The target is a type II toxin-antitoxin system HicB family antitoxin from Porphyromonas.

Target sequence: MNTITAHIEGTKSKGFAIYANAFDSVIATDGKTVAEAQANFREAIETTALSYEETGDNDIAQALREAEVEYIYDVSALFSLFKDINASQFIKRTSISNETLRQWRAGQKVPKHRLQEVESAIHQLAEELRAVRLR

Starting nanobody, numbered sequentially along the chain: QVQLVESGGGLVQAGGSLRLSCTASGYDSDGYFEAWYRQAPGKERELVAAISFFDYELYADSVKGRFTISRDNTKNTVSLQMDSLKPEDTAVYYCNAIRLVSGSSRQHQFWGQGTQVTVSS

Folding the sequences together gives this model.
Amino acid sequence: MNTITAHIEGTKSKGFAIYANAFDSVIATDGKTVAEAQANFREAIETTALSYEETGDNDIAQALREAEVEYIYDVSALFSLFKDINASQFIKRTSISNETLRQWRAGQKVPKHRLQEVESAIHQLAEELRAVRLR
Amino acid sequence: QVQLVESGGGLVQAGGSLRLSCTASGYDSDGYFEAWYRQAPGKERELVAAISFFDYELYADSVKGRFTISRDNTKNTVSLQMDSLKPEDTAVYYCNAIRLVSGSSRQHQFWGQGTQVTVSS
């Protein structure tokens, strides 16, 4: 039961970068969409496994191939991934200014307590969406 | 022609501190993921710490809480502050950079020459 925790960030080219520490090595890839970046990341895992086989490290190669990948998003990627969410309207659910949000979307580091505030607001929105009934 | 040059290695007593620096030249884009690796005699090279383009930090479990990676983009320098050093931290430490190439699964890696860190009992 091996899990690779992979992190997704936005890039300056409006794409996505994915990176992880996988068995004491960094694997890093990118793509124009999250799906493309994820596919490239899985291919990079296989290429890394082949390299371990070539050096005789077959146990590590097998562990890489069997690992589950768990993705964690940076705020820089969040609103690029969920384009249906208007970022400037969403942030009104928090105490965070639009100027601050703009800086975070461009890659400025987010304080830990603010991450909790943004995540809580996302979950509140999800509950509101789940409650919608139409006729 | 990416070049990575490490400095700051040396001999230090257990419990002491040391700061490594890696200065990069020849970067042709802003998309470099940077890391420190180490290799002890007879062992495979292993990740110590890495820093993403947006300053997210990754650490090996064996160094969490003792080592801190940081970057100064104005000088193209990545540093590793090593505190509470132990004899098992003795190794050659290597600076590494990975160039991200959009739409590619291939990693393009660059390595420094390494700097020796020796921690005595």
């Amino acid at each position: 039961m091996n899990t690779i925790t992979a992190h997704i960030e936005g890039t300056k080219s409006k794409g996505f970068a994915i990176y992880a520490n996988a068995f004491d090595s960094v694997i890093a890839t990118d793509g124009k969409t999250v799906a493309e970046a994820q596919a490239n990341f899985r291919e990079a895992i296989e290429t890394t496994a082949l390299s371990y086989e070539e050096t005789g490290d077959n146990d590590i190669a097998q562990a890489l191939r069997e690992a589950e990948v768990e993705y964690i998003y940076d705020v820089s990627a969040l609103f690029s991934l969920f384009k249906d969410i208007n970022a400037s309207q969403f942030i009104k659910r928090t105490s965070i200014s639009n100027e601050t949000l703009r800086q975070w979307r461009a890659g400025q580091k987010v304080p830990k307590h603010r991450l909790q505030e943004v995540e809580s607001a996302i979950h509140q929105l999800a509950e509101e969406l789940r409650a919608v009934r139409l006729r | 022609q990416v070049q990575l040059v490490e400095s700051g290695g040396g001999l230090v007593q257990a419990g002491g501190s040391l700061r490594l620096s890696c200065t990069a030249s020849g970067y042709d884009s802003d998309g470099y993921f940077e890391a420190w690796y180490r290799q002890a005699p007879g062992k495979e090279r292993e990740l110590v710490a890495a820093i993403s383009f947006f300053d997210y930090e990754l650490y090996a479990d064996s160094v969490k809480g003792r080592f801190t990676i940081s970057r100064d983009n104005t000088k193209n320098t990545v540093s590793l502050q090593m505190d509470s050093l132990k004899p098992e931290d003795t190794a050659v430490y290597y600076c590494n950079a990975i160039r991200l190439v959009s739409g590619s699964s291939r990693q393009h890696q660059f390595w420094g020459q390494g700097t020796q860190v020796t921690v005595s009992s």

All structures and binding changes described here are computed predictions rather than measurements.

The first candidate carries Phe33His+Phe54Ser+Leu100Phe. In the starting binder, Phe33 of CDR1 rests against target Tyr19 and Val26, Phe54 of CDR2 against target Glu9, Gly10, Ser76 and Gly107, and Leu100 of CDR3 against target Ala28 and Asp30. Here the mutations lower predicted binding. No reliable bound structure emerges, perhaps because three packing sites are disturbed at once. The starting design remains the current lead.

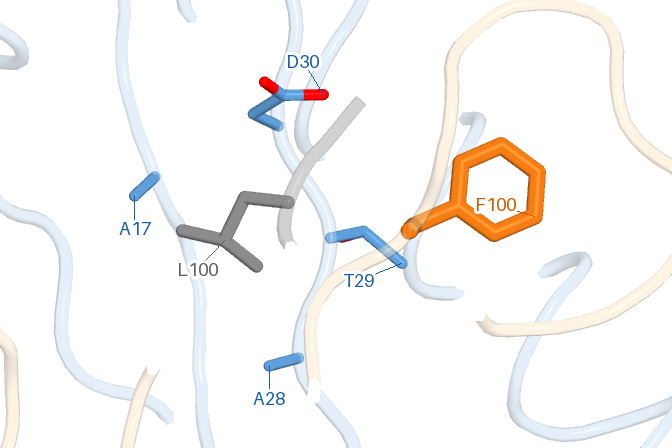
Leu100Phe is overlaid on the earlier pose near target Ala17, Ala28, Thr29 and Asp30, with the old side chain gray, the new one orange and target residues blue. Here and below, any dashes link polar atoms that lie close in one sampled model; only those that persist from model to model count as bonds in the text.

Candidate 2 is Asp30Glu+Ser52Asn+Leu100Phe. Binder Asp30 in CDR1 forms a salt bridge with target Lys12, Ser52 in CDR2 hydrogen-bonds to target Glu9 and touches Tyr19, and Leu100 meets target Ala28 and Asp30. Against the target, this set is expected to make a far worse binder. Its placement is uncertain; three larger side chains may spoil a close fit.

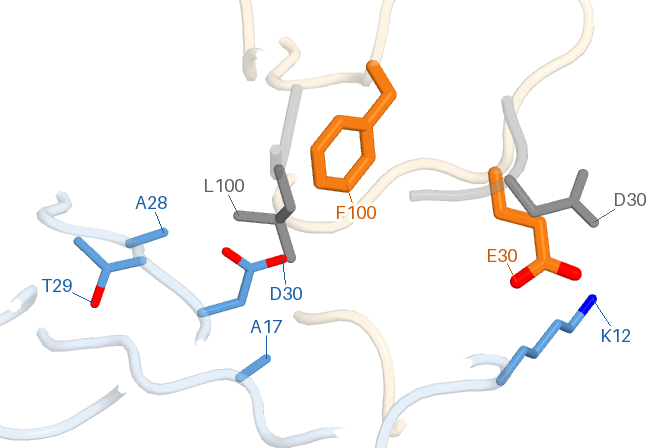
Leu100Phe and Asp30Glu are overlaid on the earlier pose near target Lys12, Ala28 and Asp30.

Candidate 3 is Phe53Met+Phe54Ala+Tyr56Gly+Ser102Gly. In CDR2, Phe53 grazes target Glu9, Phe54 covers the patch around that residue, and Tyr56 lies against target His7 and Tyr19. In CDR3, the Ser102 backbone hydrogen-bonds to target Asp30. Compared with the current lead, the prediction comes out better.

Met53 and Ala54 now both make backbone hydrogen bonds to target Glu9, Gly102 keeps its bond, and binder Leu58 gains contact with target Ala20 and Asn21. Removing the rings plausibly lets the CDR2 backbone settle closer, though no single mutation can be credited. All four are carried forward in the current lead.

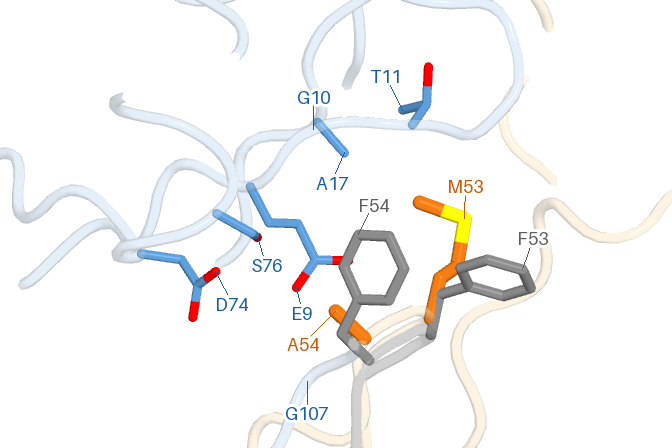
Phe54Ala and Phe53Met are shown with target Glu9, Gly10, Ser76 and Gly107.

Candidate 4 is Gly31Asp+Val101Gly+Ser105Gly. Gly31 in CDR1 and Val101 in CDR3 have no stable contacts, while Ser105 in CDR3 leans on target Asn40, Glu43 and Ala44. The set is predicted to be roughly affinity-neutral. Asp31 and Gly105 only brush the target, and Gly101 gains a backbone hydrogen bond to target Asp30 as Gly102 loses one, which looks like an even trade. The mutations are not kept.

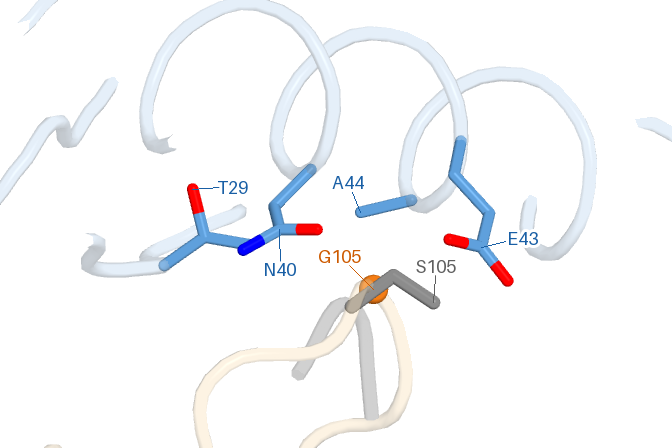
Ser105Gly is shown with target Thr29, Asn40, Glu43 and Ala44.

Candidate 5 alters CDR3 with Ile98Leu+Ser105Thr+Gln107Glu. Ile98 touches target Val26, Ser105 meets the target helix around Asn40, and Gln107 contacts target Ile27 and hydrogen-bonds to the Ala28 backbone. What these mutations do to modelled binding is weaken it. Leu98 makes only glancing contact, Thr105 and Glu107 disengage, and binder Gly103 loses its bond to target Asp30. One possible cause is that a glutamate side chain, unlike glutamine, cannot donate a hydrogen bond.

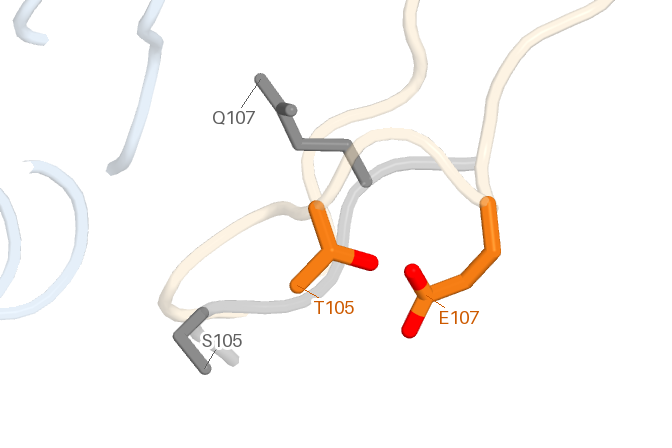
Ser105Thr and Gln107Glu are shown with the old binder overlaid on the new pose and no target residue close enough to draw.

Candidate 6 is Ala54Arg+Leu100Asn+Ser105Thr. Ala54 engages target Glu9, Leu100 lies across target Ala28, Thr29 and Asp30, and Ser105 meets the helix. Here the mutations reduce predicted binding. Arg54 adds contact with target Gly10 and Ser76, but Asn100 retains only target Thr29 and Thr105 only target Glu43. Polar asparagine probably covers the target strand less well than leucine.

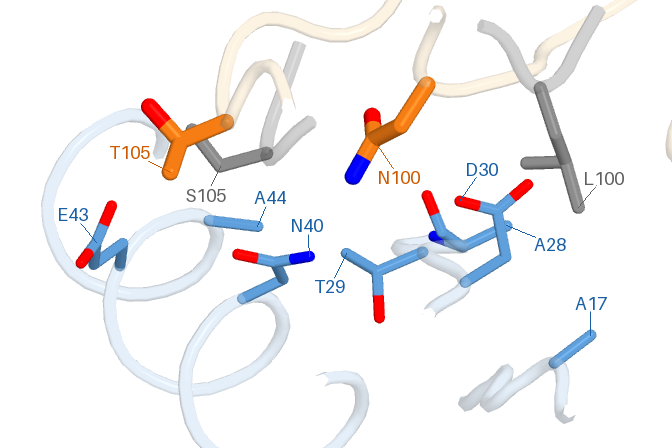
Ser105Thr and Leu100Asn are shown with target Ala28, Thr29, Asp30 and Glu43.

Candidate 7 is Asp30Met+Asp55Met+Gly56Val+Leu100Glu. Binder Asp30 pairs with target Lys12, Asp55 in CDR2 has no stable partner, Gly56 skims target Tyr19, and Leu100 covers the target strand from Ala28 to Asp30. The combination makes for a much worse binder in the model. It cannot be placed with confidence, but it removes a salt bridge and may put a negative charge beside target Asp30, both plausible costs.

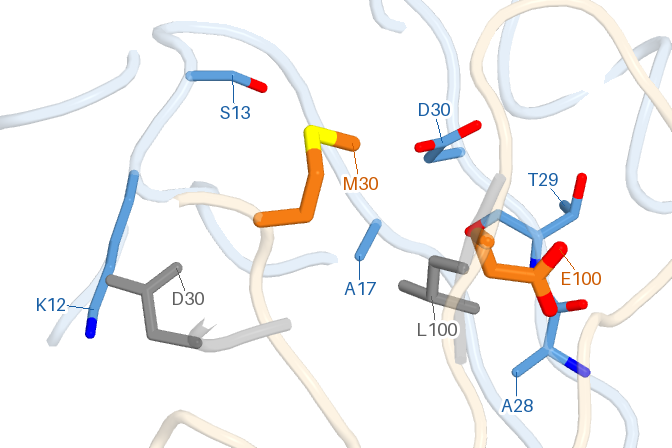
Leu100Glu and Asp30Met are shown with target Lys12, Ala28, Thr29 and Asp30.

Candidate 8 is Leu58Ser+Ser104Tyr+Ser105His. Leu58 in CDR2 sits against target Tyr19, Ala20 and Asn21. In CDR3, Ser104 brushes target Thr29, Asp30 and Asn40, and Ser105 meets the helix. Relative to the current lead, the computed result is far worse. Tyr104 reaches target Glu43, but Ser58 only grazes target Asn21, His105 finds no partner, and Gly103 loses its bond to target Asp30. Lost nonpolar packing and a crowded CDR3 could both contribute.

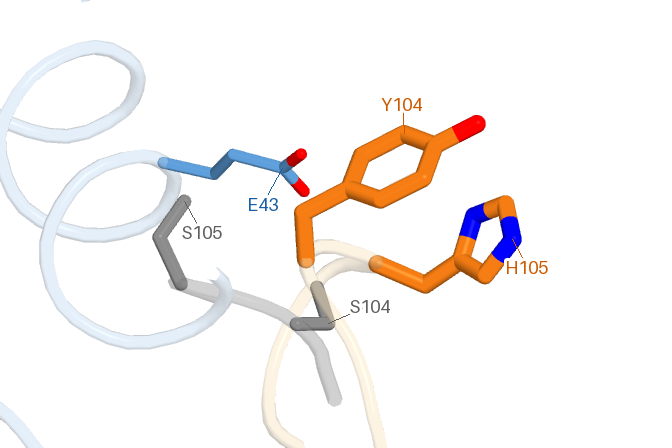
Ser105His and Ser104Tyr are shown near target Glu43, with the old binder overlaid on the new pose.

Candidate 9 is Ser52Arg+Gly103Thr+Ser104Thr+Ser105Gly. Ser52 contacts target Glu9 and Tyr19, the Gly103 backbone bonds to target Asp30, Ser104 touches the target lightly, and Ser105 leans on its helix. The prediction marks this set as strongly affinity-reducing, with no dependable complex. Although arginine complements Glu9 in charge, it may be too long for a space that suits serine.

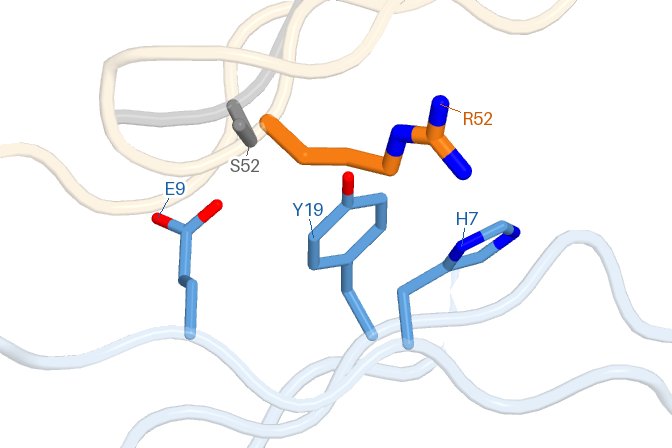
Ser52Arg is overlaid on the earlier pose near target His7, Glu9 and Tyr19.

Candidate 10 is Ser52Tyr+Asp55Ile+Ile98Phe+Ser105Leu. Ser52 bonds to target Glu9, Asp55 has no stable contact, Ile98 touches target Val26, and Ser105 meets the helix. The expected effect on binding is to weaken it greatly. The model settles on no clear arrangement, possibly because three contact positions become much bulkier.

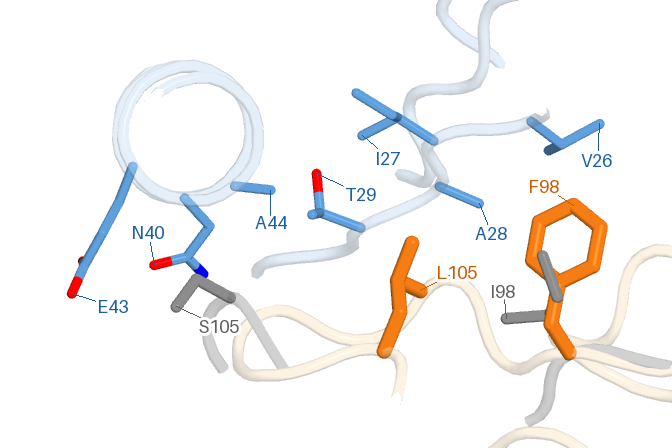
Ser105Leu and Ile98Phe are overlaid on the earlier pose near target Val26, Asn40, Glu43 and Ala44.

Candidate 11 is Gly56Lys+Leu58Val+Ile98Met+Leu100Val. Gly56 skims target Tyr19, Leu58 covers target Tyr19 through Asn21, Ile98 touches target Val26, and Leu100 spans target Ala28 through Asp30. Here the mutations sharply lower predicted binding, and the new contacts cannot be assigned. Valine is hydrophobic like leucine but shorter and branched nearer the backbone, so it may fail to reach the same surfaces.

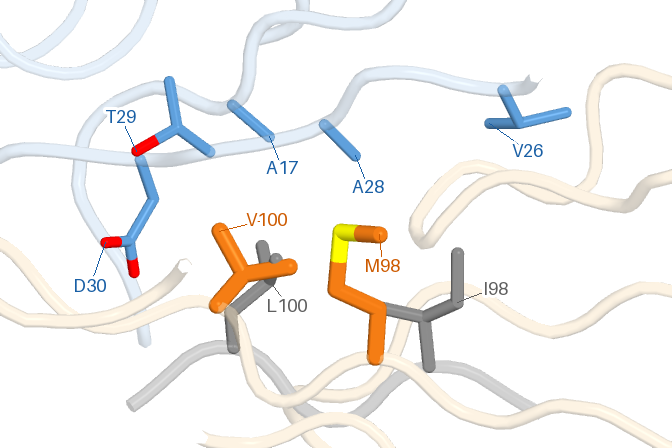
Leu100Val and Ile98Met are shown with target Val26, Ala28, Thr29 and Asp30.

Candidate 12 is Asp30Asn+Ser52Asn+Gly103Ala+Ser105Pro. The original residues engage, respectively, target Lys12, Glu9 with Tyr19, Asp30, and the helix around Asn40. Against the target, the set is predicted to make a far poorer binder. No trustworthy structure results. Asparagine cannot form the salt bridge, and alanine and proline may restrict the backbone shapes that CDR3 needs.

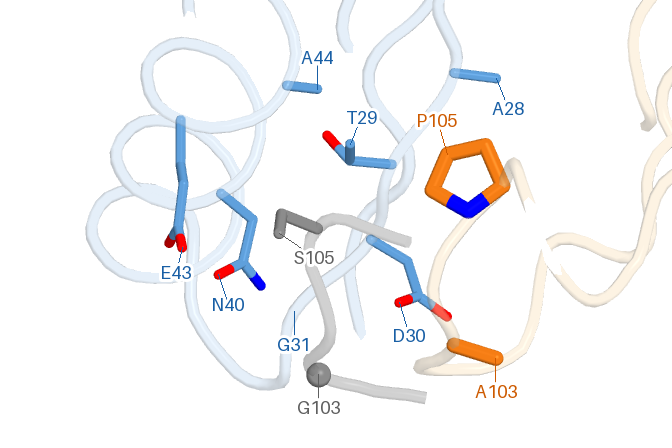
Ser105Pro and Gly103Ala are overlaid on the earlier pose near target Thr29, Asp30, Asn40 and Glu43.

Candidate 13 is Gly31Asp+Ser105Gly+Gln107Arg. Gly31 has no stable contact, Ser105 meets the helix, and Gln107 touches target Ile27 and bonds to the Ala28 backbone. Set beside the current lead, this candidate is predicted to bind better.

Asp31 rests against target Thr11 and Lys12 and hydrogen-bonds to the Lys12 backbone. Arg107 keeps the bond to target Ala28 while lying along Ala28, Thr29 and Ala44. The CDR3 backbone adds hydrogen bonds from Gly103 to target Lys32, Ser104 to target Asp30, and Gly105 to target Thr29 and Asp30, although binder Ile98 leaves target Val26. Candidate 4 shares two of these mutations without a gain, which suggests a role for Arg107, but its additional Val101Gly prevents a clean comparison. All three mutations join the current lead.

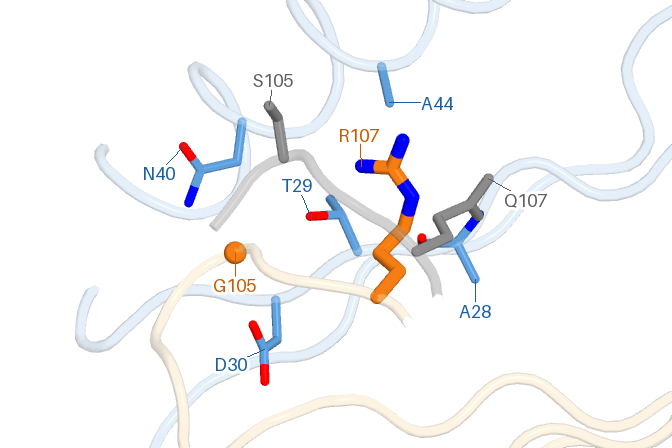
Ser105Gly and Gln107Arg are shown near target Ala28, Thr29, Asp30 and Ala44, with the old binder overlaid on the new pose.

Candidate 14 is Asp31Tyr+Ala54His+Leu100Gln. Asp31 holds target Thr11 and Lys12, the Ala54 backbone bonds to target Glu9, and Leu100 covers target Ala28 through Asp30. The set is computed to be strongly affinity-reducing. The binder shifts, and although His54 and Gln100 find new contacts, Tyr31 loses target Lys12, Met53 its bond to target Glu9, and Gly103 its bond to target Asp30. The new packing apparently cannot replace those hydrogen bonds.

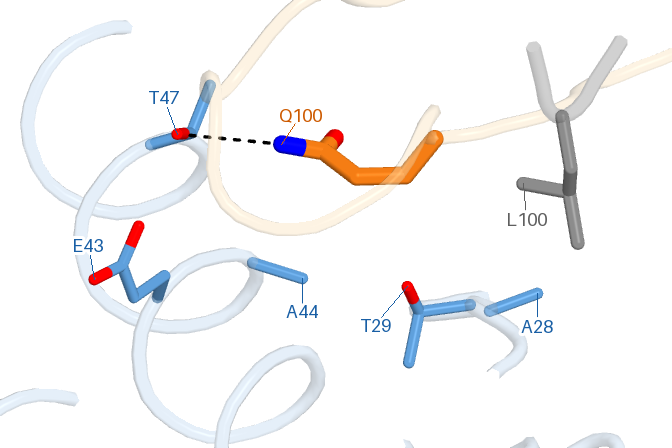
Leu100Gln is shown near target Ala28, Thr29 and Ala44, with the old binder overlaid on the new pose.

Candidate 15 is Asp31Gly+Phe33Ile+Glu34Met+Ala54Trp. Asp31 contacts target Thr11 and Lys12, Phe33 target Tyr19 and Val26, and Ala54 target Glu9, while Glu34 in CDR1 has no stable partner. What these mutations do to predicted binding is leave it about as it is. Gly31 loses its contacts and Ile33 keeps only target Tyr19, but Trp54 lies against target Glu9 and Gly10, Ile98 gains target Val26 and Ala28, and Leu100 gains target Ala17. Gains and losses seem to cancel, and the current lead stays.

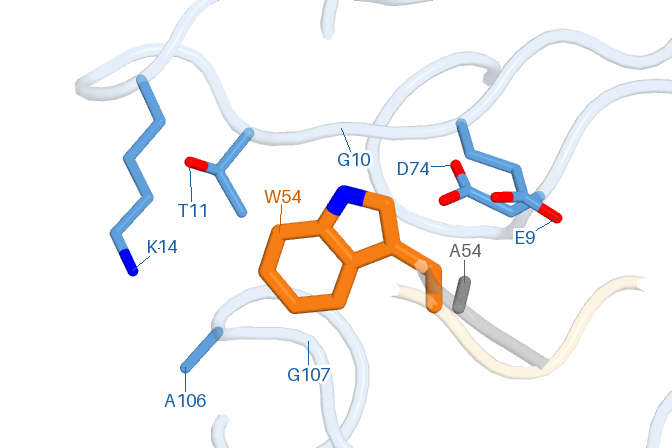
Ala54Trp is shown with target Glu9, Gly10, Thr11 and Lys14.

Candidate 16 is Phe33Tyr+Ser52Asp+Gly105Phe. Phe33 rests on target Tyr19 and Val26, Ser52 bonds to target Glu9, and the Gly105 backbone bonds to target Thr29 and Asp30. Here modelled binding falls steeply, leaving no reliable placement. Asp52 may repel target Glu9, and a ring at binder position 105 may push CDR3 away from the strand.

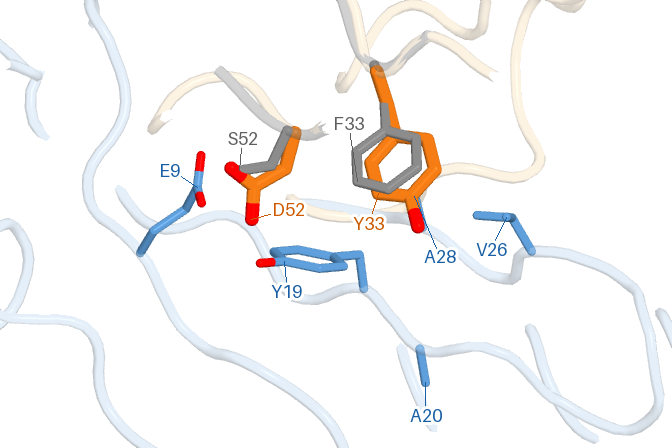
Ser52Asp and Phe33Tyr are overlaid on the earlier pose near target Glu9, Tyr19 and Val26.

Candidate 17 is Asp31Ser+Val101Glu+Gly102Tyr+Gly103Val. Asp31 holds target Thr11 and Lys12, Val101 and Gly102 lightly touch the region of target Asp30, and Gly103 bonds to target Asp30 and Lys32. The set is expected to make a much weaker binder. Glu101 gains a backbone bond to target Asp30, but Ser104 loses its own, Val103 disengages, and Ser31 and Tyr102 scarcely reach the target. The loop may need glycine at 103 to approach closely.

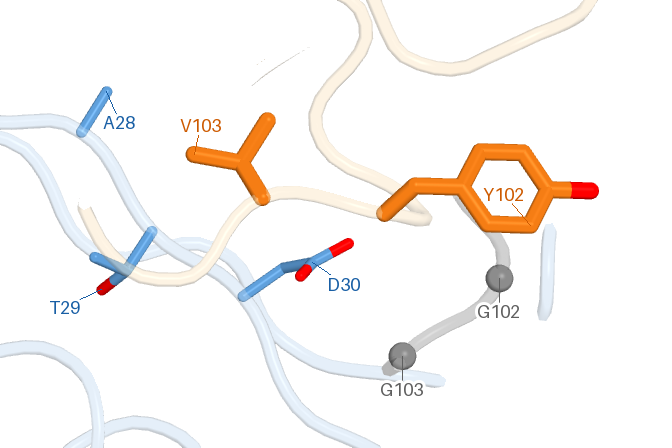
Gly102Tyr and Gly103Val are shown near target Ala28, Thr29 and Asp30, with the old binder overlaid on the new pose.

Candidate 18 is Ser29Met+Leu58Ile+Gly103Pro. Ser29 in CDR1 grazes target Lys12, Leu58 covers target Tyr19 through Asn21, and Gly103 bonds to target Asp30 and Lys32. Compared with the current lead, the prediction is far worse. Met29 has no stable contact, Ile58 loses target Ala20, Pro103 makes neither hydrogen bond, and Asp31 releases target Thr11 and Lys12. Proline's rigid ring and missing amide hydrogen probably disrupt the backbone pairing.

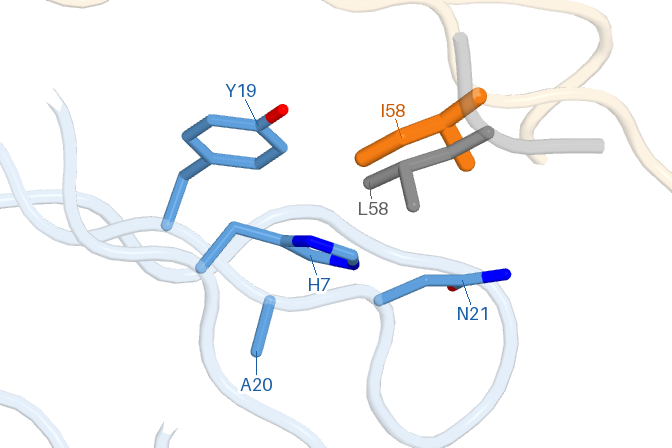
Leu58Ile is shown with target His7, Tyr19, Ala20 and Asn21.

The best design overall is candidate 13, which differs from the start by Gly31Asp+Phe53Met+Phe54Ala+Tyr56Gly+Ser102Gly+Ser105Gly+Gln107Arg. It is predicted to bind far better than the starting nanobody, with moderate confidence in the modelled interface.

Final sequence: QVQLVESGGGLVQAGGSLRLSCTASGYDSDDYFEAWYRQAPGKERELVAAISMADGELYADSVKGRFTISRDNTKNTVSLQMDSLKPEDTAVYYCNAIRLVGGSGRRHQFWGQGTQVTVSS

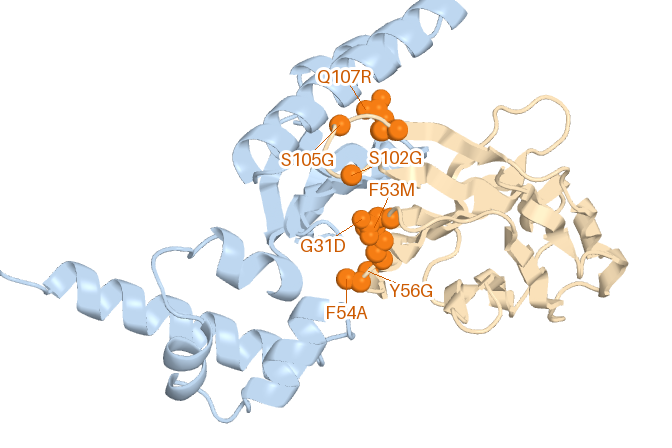
The whole final complex shows the target in pale blue, the binder in pale orange and the side chains that differ from the start as orange spheres.

The predictions favor a binder whose loop backbones lie close to the target's strands, though mutations always come in groups and each positional preference is an inference. In CDR2, they favor a small hydrogen-bonding Ser52 beside target Glu9 and Tyr19, with the backbones of Met53 and Ala54 also bonding to Glu9. In CDR3, they favor glycine at 103 and 105 for backbone bonds to target Thr29, Asp30 and Lys32, and a long hydrogen-bond donor, Arg107, at target Ala28.

Nonpolar packing comes from binder Leu58 on target Tyr19 through Asn21, Leu100 on target Ala28 through Asp30, and Phe33 on target Tyr19 and Val26. The binder's framework Tyr37 and Leu47, never varied, hold target Asp24 through Val26. Binder Asp31 adds a bond to target Lys12, although positions 31, 33 and 54 tolerate change in one combination.

The predictions argue against enlarging binder Ser52, replacing Gly103, putting anything larger than serine at 105, or placing an acid at 52, 100 or 107. They also favor keeping Leu58 and Leu100, where even similar hydrophobic replacements appear only in candidates expected to bind more weakly.